# Editing a minibinder against a plasmid mobilization protein

The target is a plasmid mobilization protein, or possibly one domain of it, from an unclassified Ruminobacter.

Target sequence: MKNDNKQKKNNKYEQIHFRISQEDKEIISENARKCNLTVGEYLRQVGCGYTPKNNEHLERIHDLIIVNGDLGRLGGLLKLWLTDQLKVSYYHRKGIVRLLHEIEYNRLQLEEIMEKILKM

The site was largely helical, mixing leucines and other nonpolar side chains with charged ones. The binder was a 71-residue design with three helices.

Starting binder: MSRRERREREFEEQYEAARELFSQLSDDRLRELRSLLDRLLEYARRYGFFSRRARRNLRMFRDAVDEALRR

Every structure and binding effect here was computed, not measured. Each candidate was built from and compared with the template, the best design so far.

## L36->V + Y43->V

On the binder's second helix, L36 lay against target D70, R73 and L74, while Y43 covered V67 and hydrogen bonded to D70. The candidate was predicted to bind far more weakly than the template. It had no reliable placement. Valine is shorter than either residue and cannot make the tyrosine's hydrogen bond, so either edit could have been responsible.

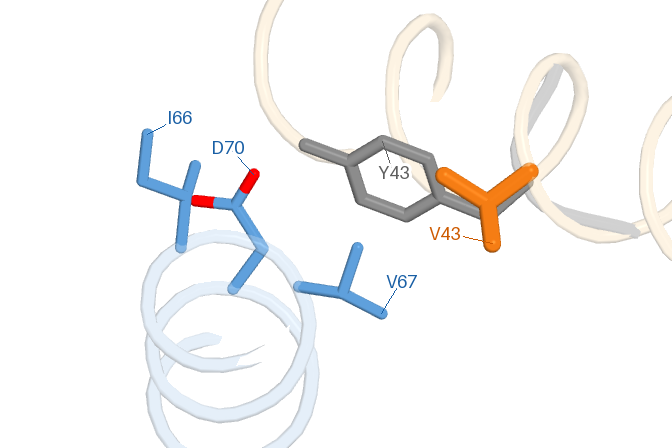
Y43->V overlaid on the earlier pose near I66, V67 and D70, with the old side chain gray, the new one orange and target residues blue. In every panel, a dashed line is a polar contact in that particular model; a bond that most other predictions lack is treated as absent in the text.

## R39->E + L40->F

Binder R39 formed a salt bridge with target D70, close to R73, and its neighbor L40 touched D70, L71 and L74. This binder greatly underperformed the template in the prediction. No convincing complex emerged. Glutamate may have repelled D70, or phenylalanine may have crowded the leucines.

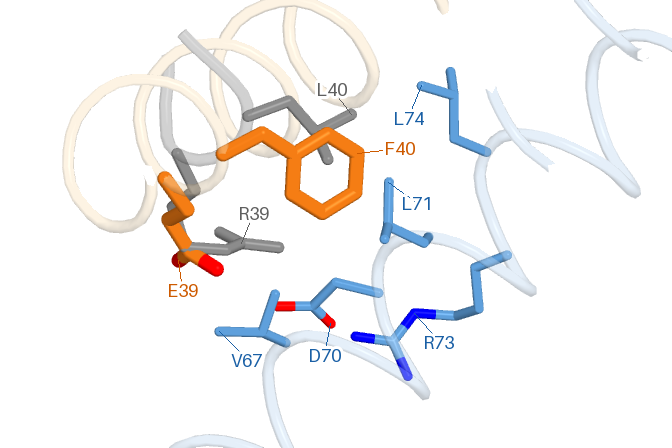
R39->E + L40->F beside target V67, D70, L71, R73 and L74.

## F50->L

From the loop after the second helix, binder F50 reached target L71, E102 and I103. The computed verdict was strongly detrimental. The binder's position became uncertain, suggesting that leucine, though nonpolar, could not fill the ring's space.

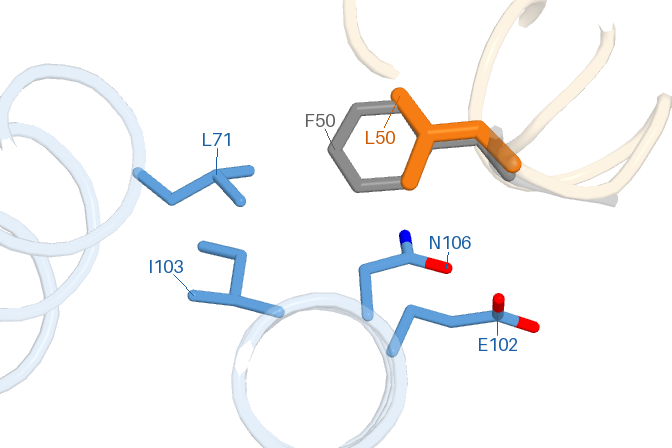
F50->L overlaid on the earlier pose near target L71, E102, I103 and N106.

## R39->H

Binder R39, the partner of target D70, was now edited alone. Predicted binding was much weaker, with no dependable pose. Histidine is shorter and mostly uncharged. Like the earlier glutamate, it probably gave up a salt bridge worth more than any relief from R73's positive charge.

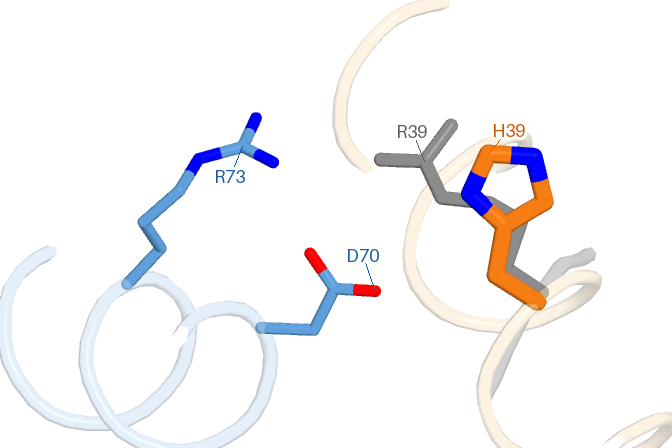
R39->H beside target D70 and R73.

## L40->I + S51->T

Binder L40 rested on target D70, L71 and L74, and loop residue S51 hydrogen bonded to E102 through both backbone and side chain. The candidate outperformed the template in the prediction and replaced it.

I40 kept D70 and L74 but lost L71 in this model. T51 preserved the hydrogen bonding and also nestled against E102, which binder A54 no longer touched. Threonine's extra methyl group may have tightened the fit, but neither edit was tested alone.

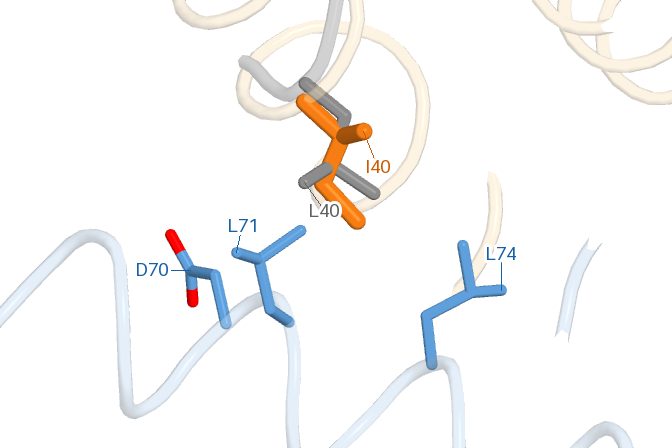
L40->I among target D70, L71 and L74.

## F49->Y

In the binder's loop, F49 sat against target V67 and N106. The modelled effect was severely detrimental, and the binder found no clear position. The added hydroxyl may have been awkward to fit in these largely nonpolar surroundings.

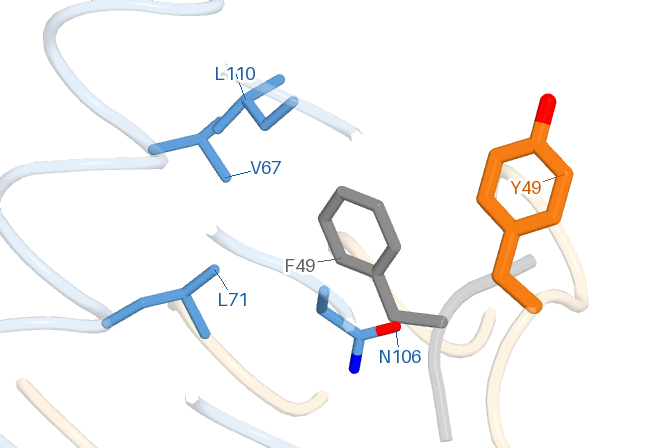
F49->Y overlaid on the earlier pose near target V67, L71, N106 and L110.

## F22->Y + T51->N

On the binder's first helix, F22 met target W81, while T51 in the loop held E102. The candidate was expected to bind far more weakly. Y22 still met W81, but N51 only brushed E102. The lost hydrogen bonding is a likely cause, though Y22 cannot be cleared.

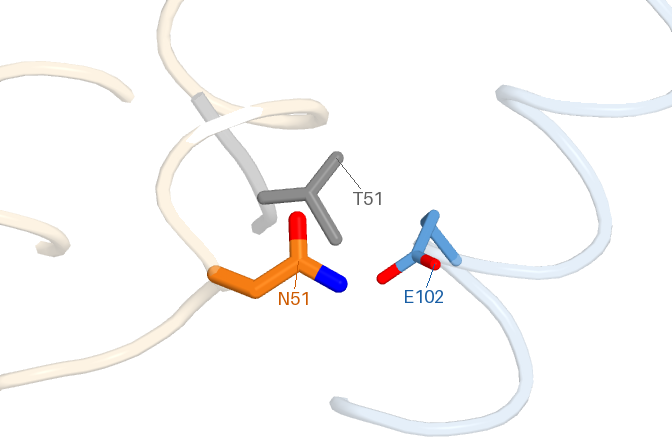
T51->N beside target E102.

## F22->L

Binder F22, again facing target W81, was edited by itself. The resulting binder fell far short of the template in the prediction and could not be placed reliably. Tyrosine had at least kept the contact, so tryptophan's broad face may need an aromatic partner here.

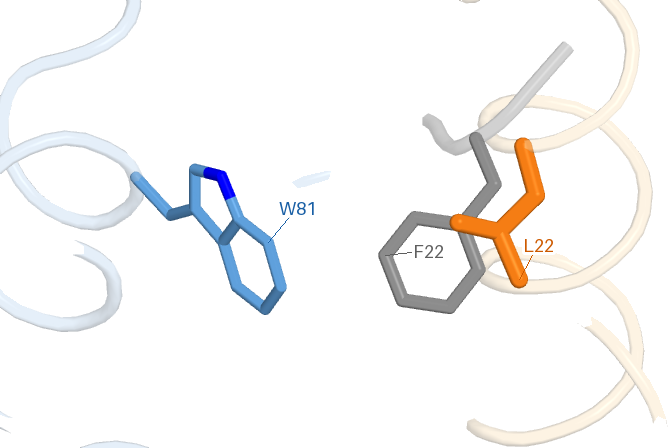
F22->L overlaid on the earlier pose near target W81.

## Y43->W

Binder Y43 touched target V67 and D70, hydrogen bonding to the latter. The computed verdict was heavily detrimental.

W43 lay against D63 and V67 in a repositioned binder. New contacts formed with target W81, H92 and I96, but binder Y47, F49 and F50 lost L64, N106 and E102, respectively. The larger ring apparently could not reproduce tyrosine's link to D70.

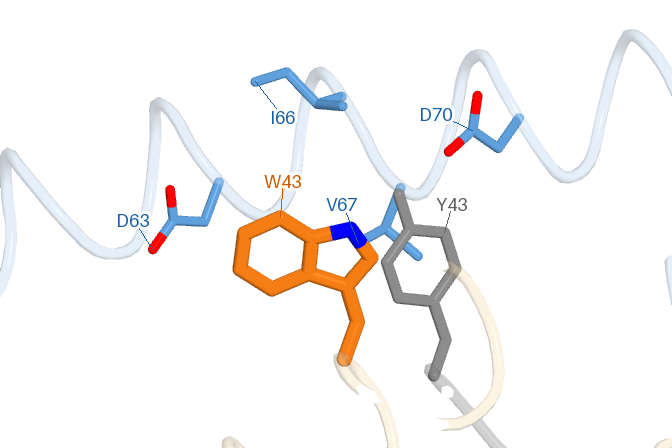
Y43->W near target D63, I66, V67 and D70.

## L37->G

Binder L37, on the second helix, only grazed target L74. Predicted binding was weaker. G37 made no consistent contact, although binder L33 gained target L77. Glycine tends to destabilize helices, so the cost may have been to the binder's own fold.

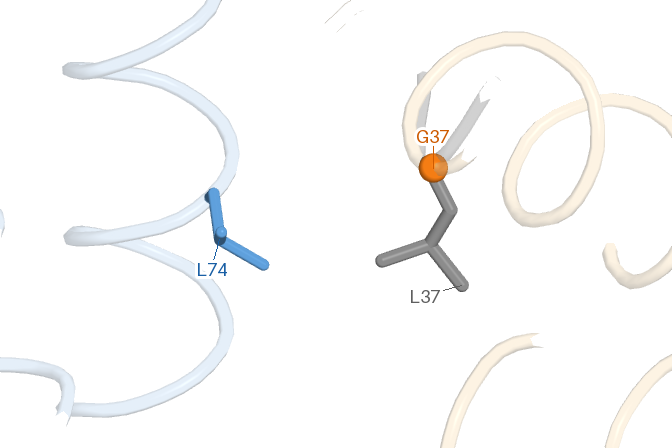
L37->G near target L74.

## Y43->F

This edit removed only the hydroxyl that linked binder Y43 to target D70. The candidate lagged far behind the template in the prediction.

The binder moved, putting F43 against D63, L64, V67 and L110. Binder E10 and R46 gained salt bridges to target R98 and D63, but Y47, F49 and F50 lost the same contacts as with tryptophan. The hydroxyl likely kept the helix and loop aligned on the target.

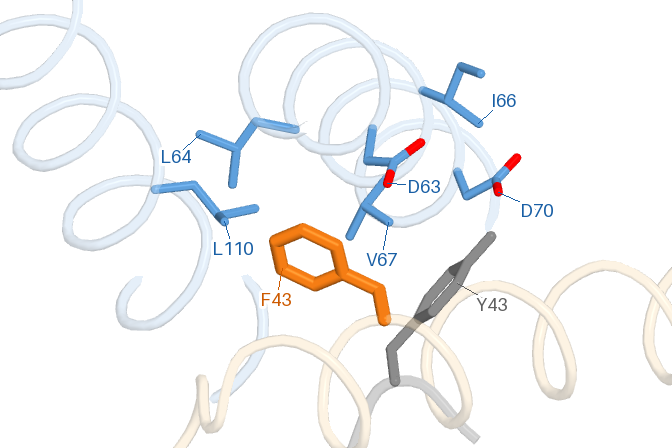
Y43->F among target D63, L64, I66, V67, D70 and L110.

## A17->I

Binder A17, on the first helix, sat against target H92. The modelled effect was strongly detrimental. I17 kept H92 and added I96, and binder F49 gained target L110. These contacts do not explain the drop, though a close approach may have left little room for bulk.

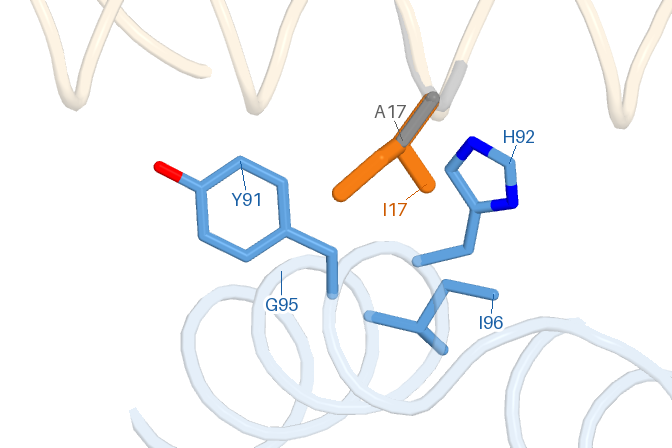
A17->I near target Y91, H92, G95 and I96, with the old binder overlaid on the new pose.

## A17->L + L21->T

Binder A17 faced target H92, and L21, one turn along, leaned on W81. The candidate was predicted to bind much more weakly. L17 retained H92, T21 scarcely reached W81, and binder F49 again gained L110. Bulk at position 17 or lost nonpolar cover on W81 could each have contributed.

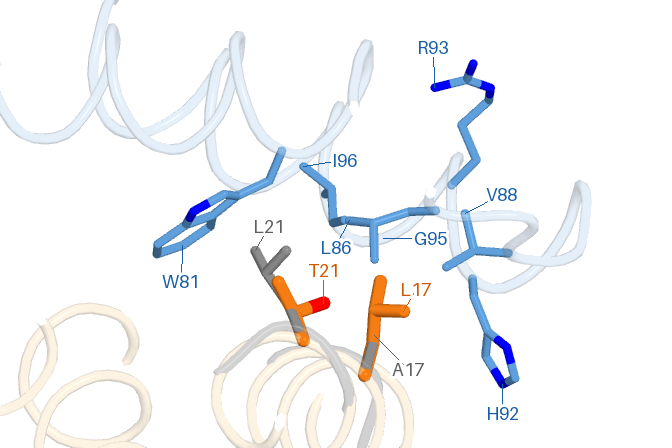
A17->L + L21->T near target W81, L86, V88, H92, R93, G95 and I96, with the old binder overlaid on the new pose.

## F49->E

Glutamate replaced binder F49, the ring against target V67 and N106. This binder greatly underperformed the template in the prediction and had no trustworthy pose. Placing a charge beside valine, where it would have to shed water, was probably costly.

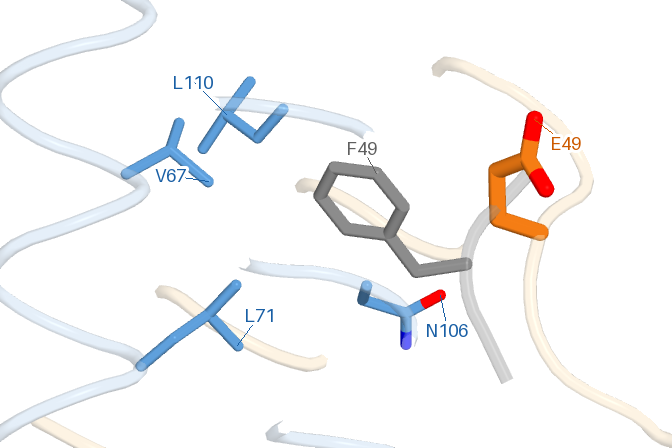
F49->E overlaid on the earlier pose near target V67, L71, N106 and L110.

## F49->Q

The same binder ring gave way to glutamine, which is polar but neutral. The computed verdict was severely detrimental.

In a displaced binder, Q49 just skimmed target R60 and I113. Binder R46 gained D63 and F50 gained N106, but L36 left L74 and Y43 lost D70 altogether. With the tyrosine and glutamate results, this suggested that position 49 disfavored polar groups, charged or not.

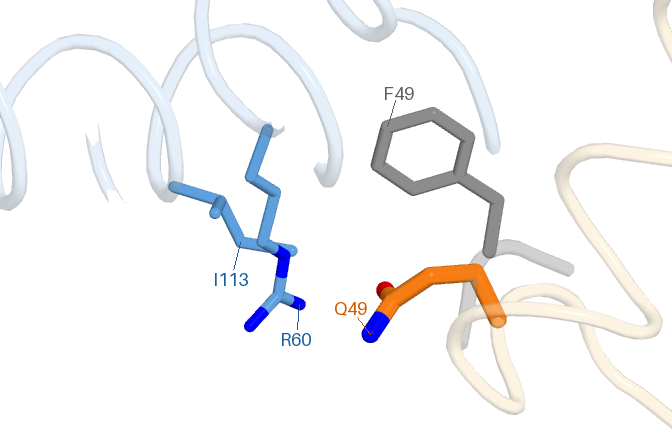
F49->Q near target R60 and I113, with the old binder overlaid on the new pose.

## N57->E

On the binder's third helix, N57 made only glancing contact with target G95. The candidate was predicted to bind more tightly and became the template.

E57 formed a salt bridge with target R98. The longer, negative side chain probably put a little-used position to work, and may also have offset the positive charge of binder R53 near that arginine.

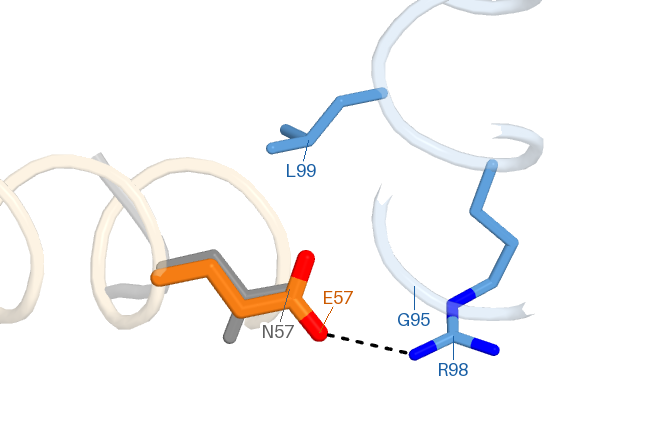
N57->E near target G95, R98 and L99.

## Y43->F + F49->Y

In the new template, binder Y43 still held target V67 and D70, while F49 touched L71 and N106. Swapping their ring types left the binder far behind in the prediction.

F43 met L64, V67 and L110, and Y49 met L110 and I113. Binder Y47 traded L64 and V67 for R60 and D63. Moving the hydroxyl to position 49 did not restore the link to D70, and both edits had already fared poorly alone.

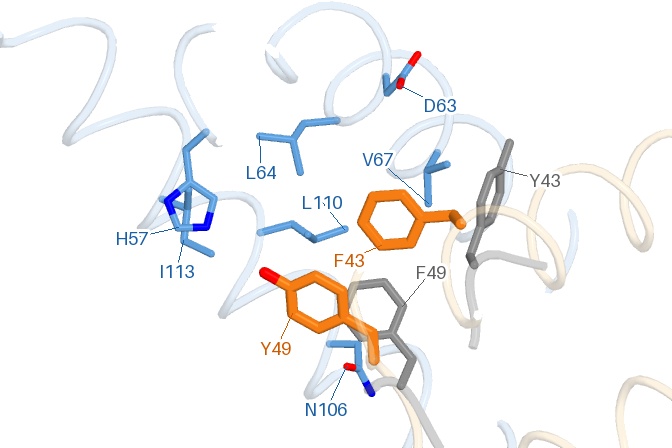
Y43->F + F49->Y among target H57, D63, L64, V67, N106, L110 and I113.

## Q14->L + F49->Y

Binder Q14, on the first helix, lightly brushed target Y91, H92, G95, I96 and R98, and F49 lay against L71 and N106. The modelled effect was detrimental.

L14 settled against I96, but Y49 kept only N106 and binder Y47 lost V67. The drop was milder than for F49->Y alone, but the template had also changed, so leucine could not be credited.

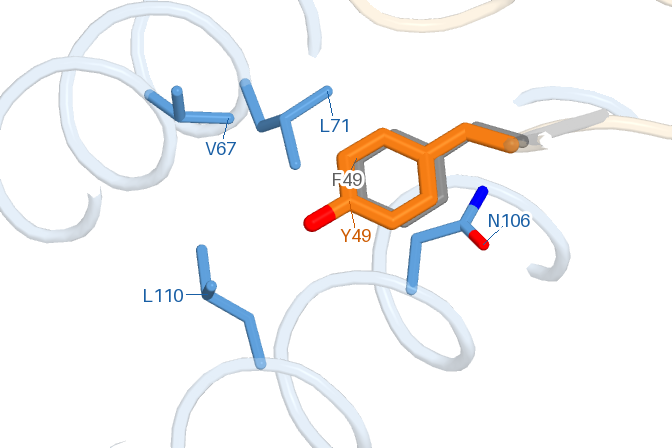
F49->Y near target V67, L71, N106 and L110.

## A18->F + L36->R

Binder A18, on the first helix, hardly reached target H92, while L36 covered D70, R73 and L74. Predicted binding was weaker.

The binder shifted. F18 met I96, and R36 formed a salt bridge with D70 but sat near the like charge of R73. Binder R36 and I40 both lacked contact with L74, and L33 left W81. The lost nonpolar contacts may have outweighed the gains, though the edits could not be separated.

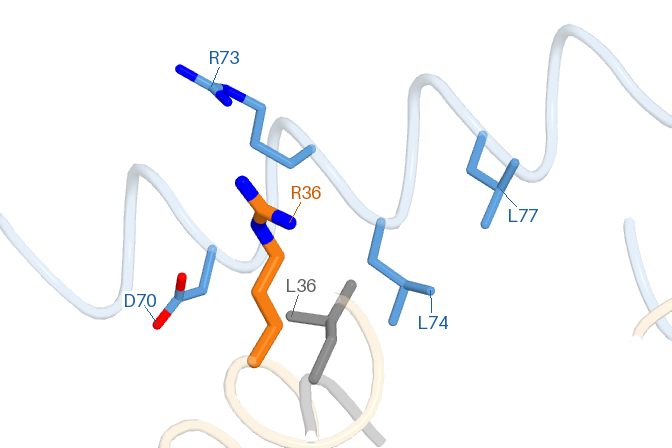
L36->R near target D70, R73, L74 and L77.

## What this target wants

The best design carried L40->I + S51->T + N57->E. It was predicted to bind far better than the start, with a confidently modelled interface.

Final binder: MSRRERREREFEEQYEAARELFSQLSDDRLRELRSLLDRILEYARRYGFFTRRARRELRMFRDAVDEALRR

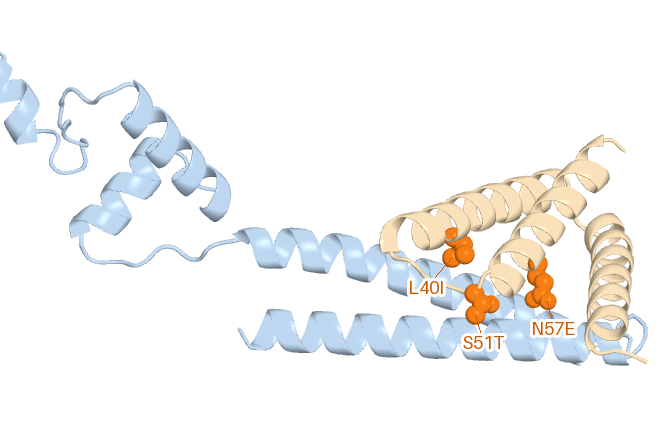
The whole final complex, with the target pale blue, the binder pale orange and side chains that differ from the start shown as orange spheres.

The predictions favored a nonpolar center held in place by specific polar contacts. Target D70 was best served by arginine at binder position 39 and tyrosine at 43. In the loop, phenylalanines at 49 and 50 covered target L71 and its surroundings, while a small hydroxyl side chain at 51 held E102. Glutamate at 57 suited target R98.

Elsewhere, the favored design set L36 and I40 against target L74, L21, F22 and L33 against W81, and L58 and F61 against L99. Of these, only F22 was tested by a single edit.

The predictions argued against shrinking the binder's aromatics at 22 and 50, adding polarity at 49, enlarging A17 or putting glycine at 37. New contacts, even salt bridges, did not make up for disturbing the existing fit.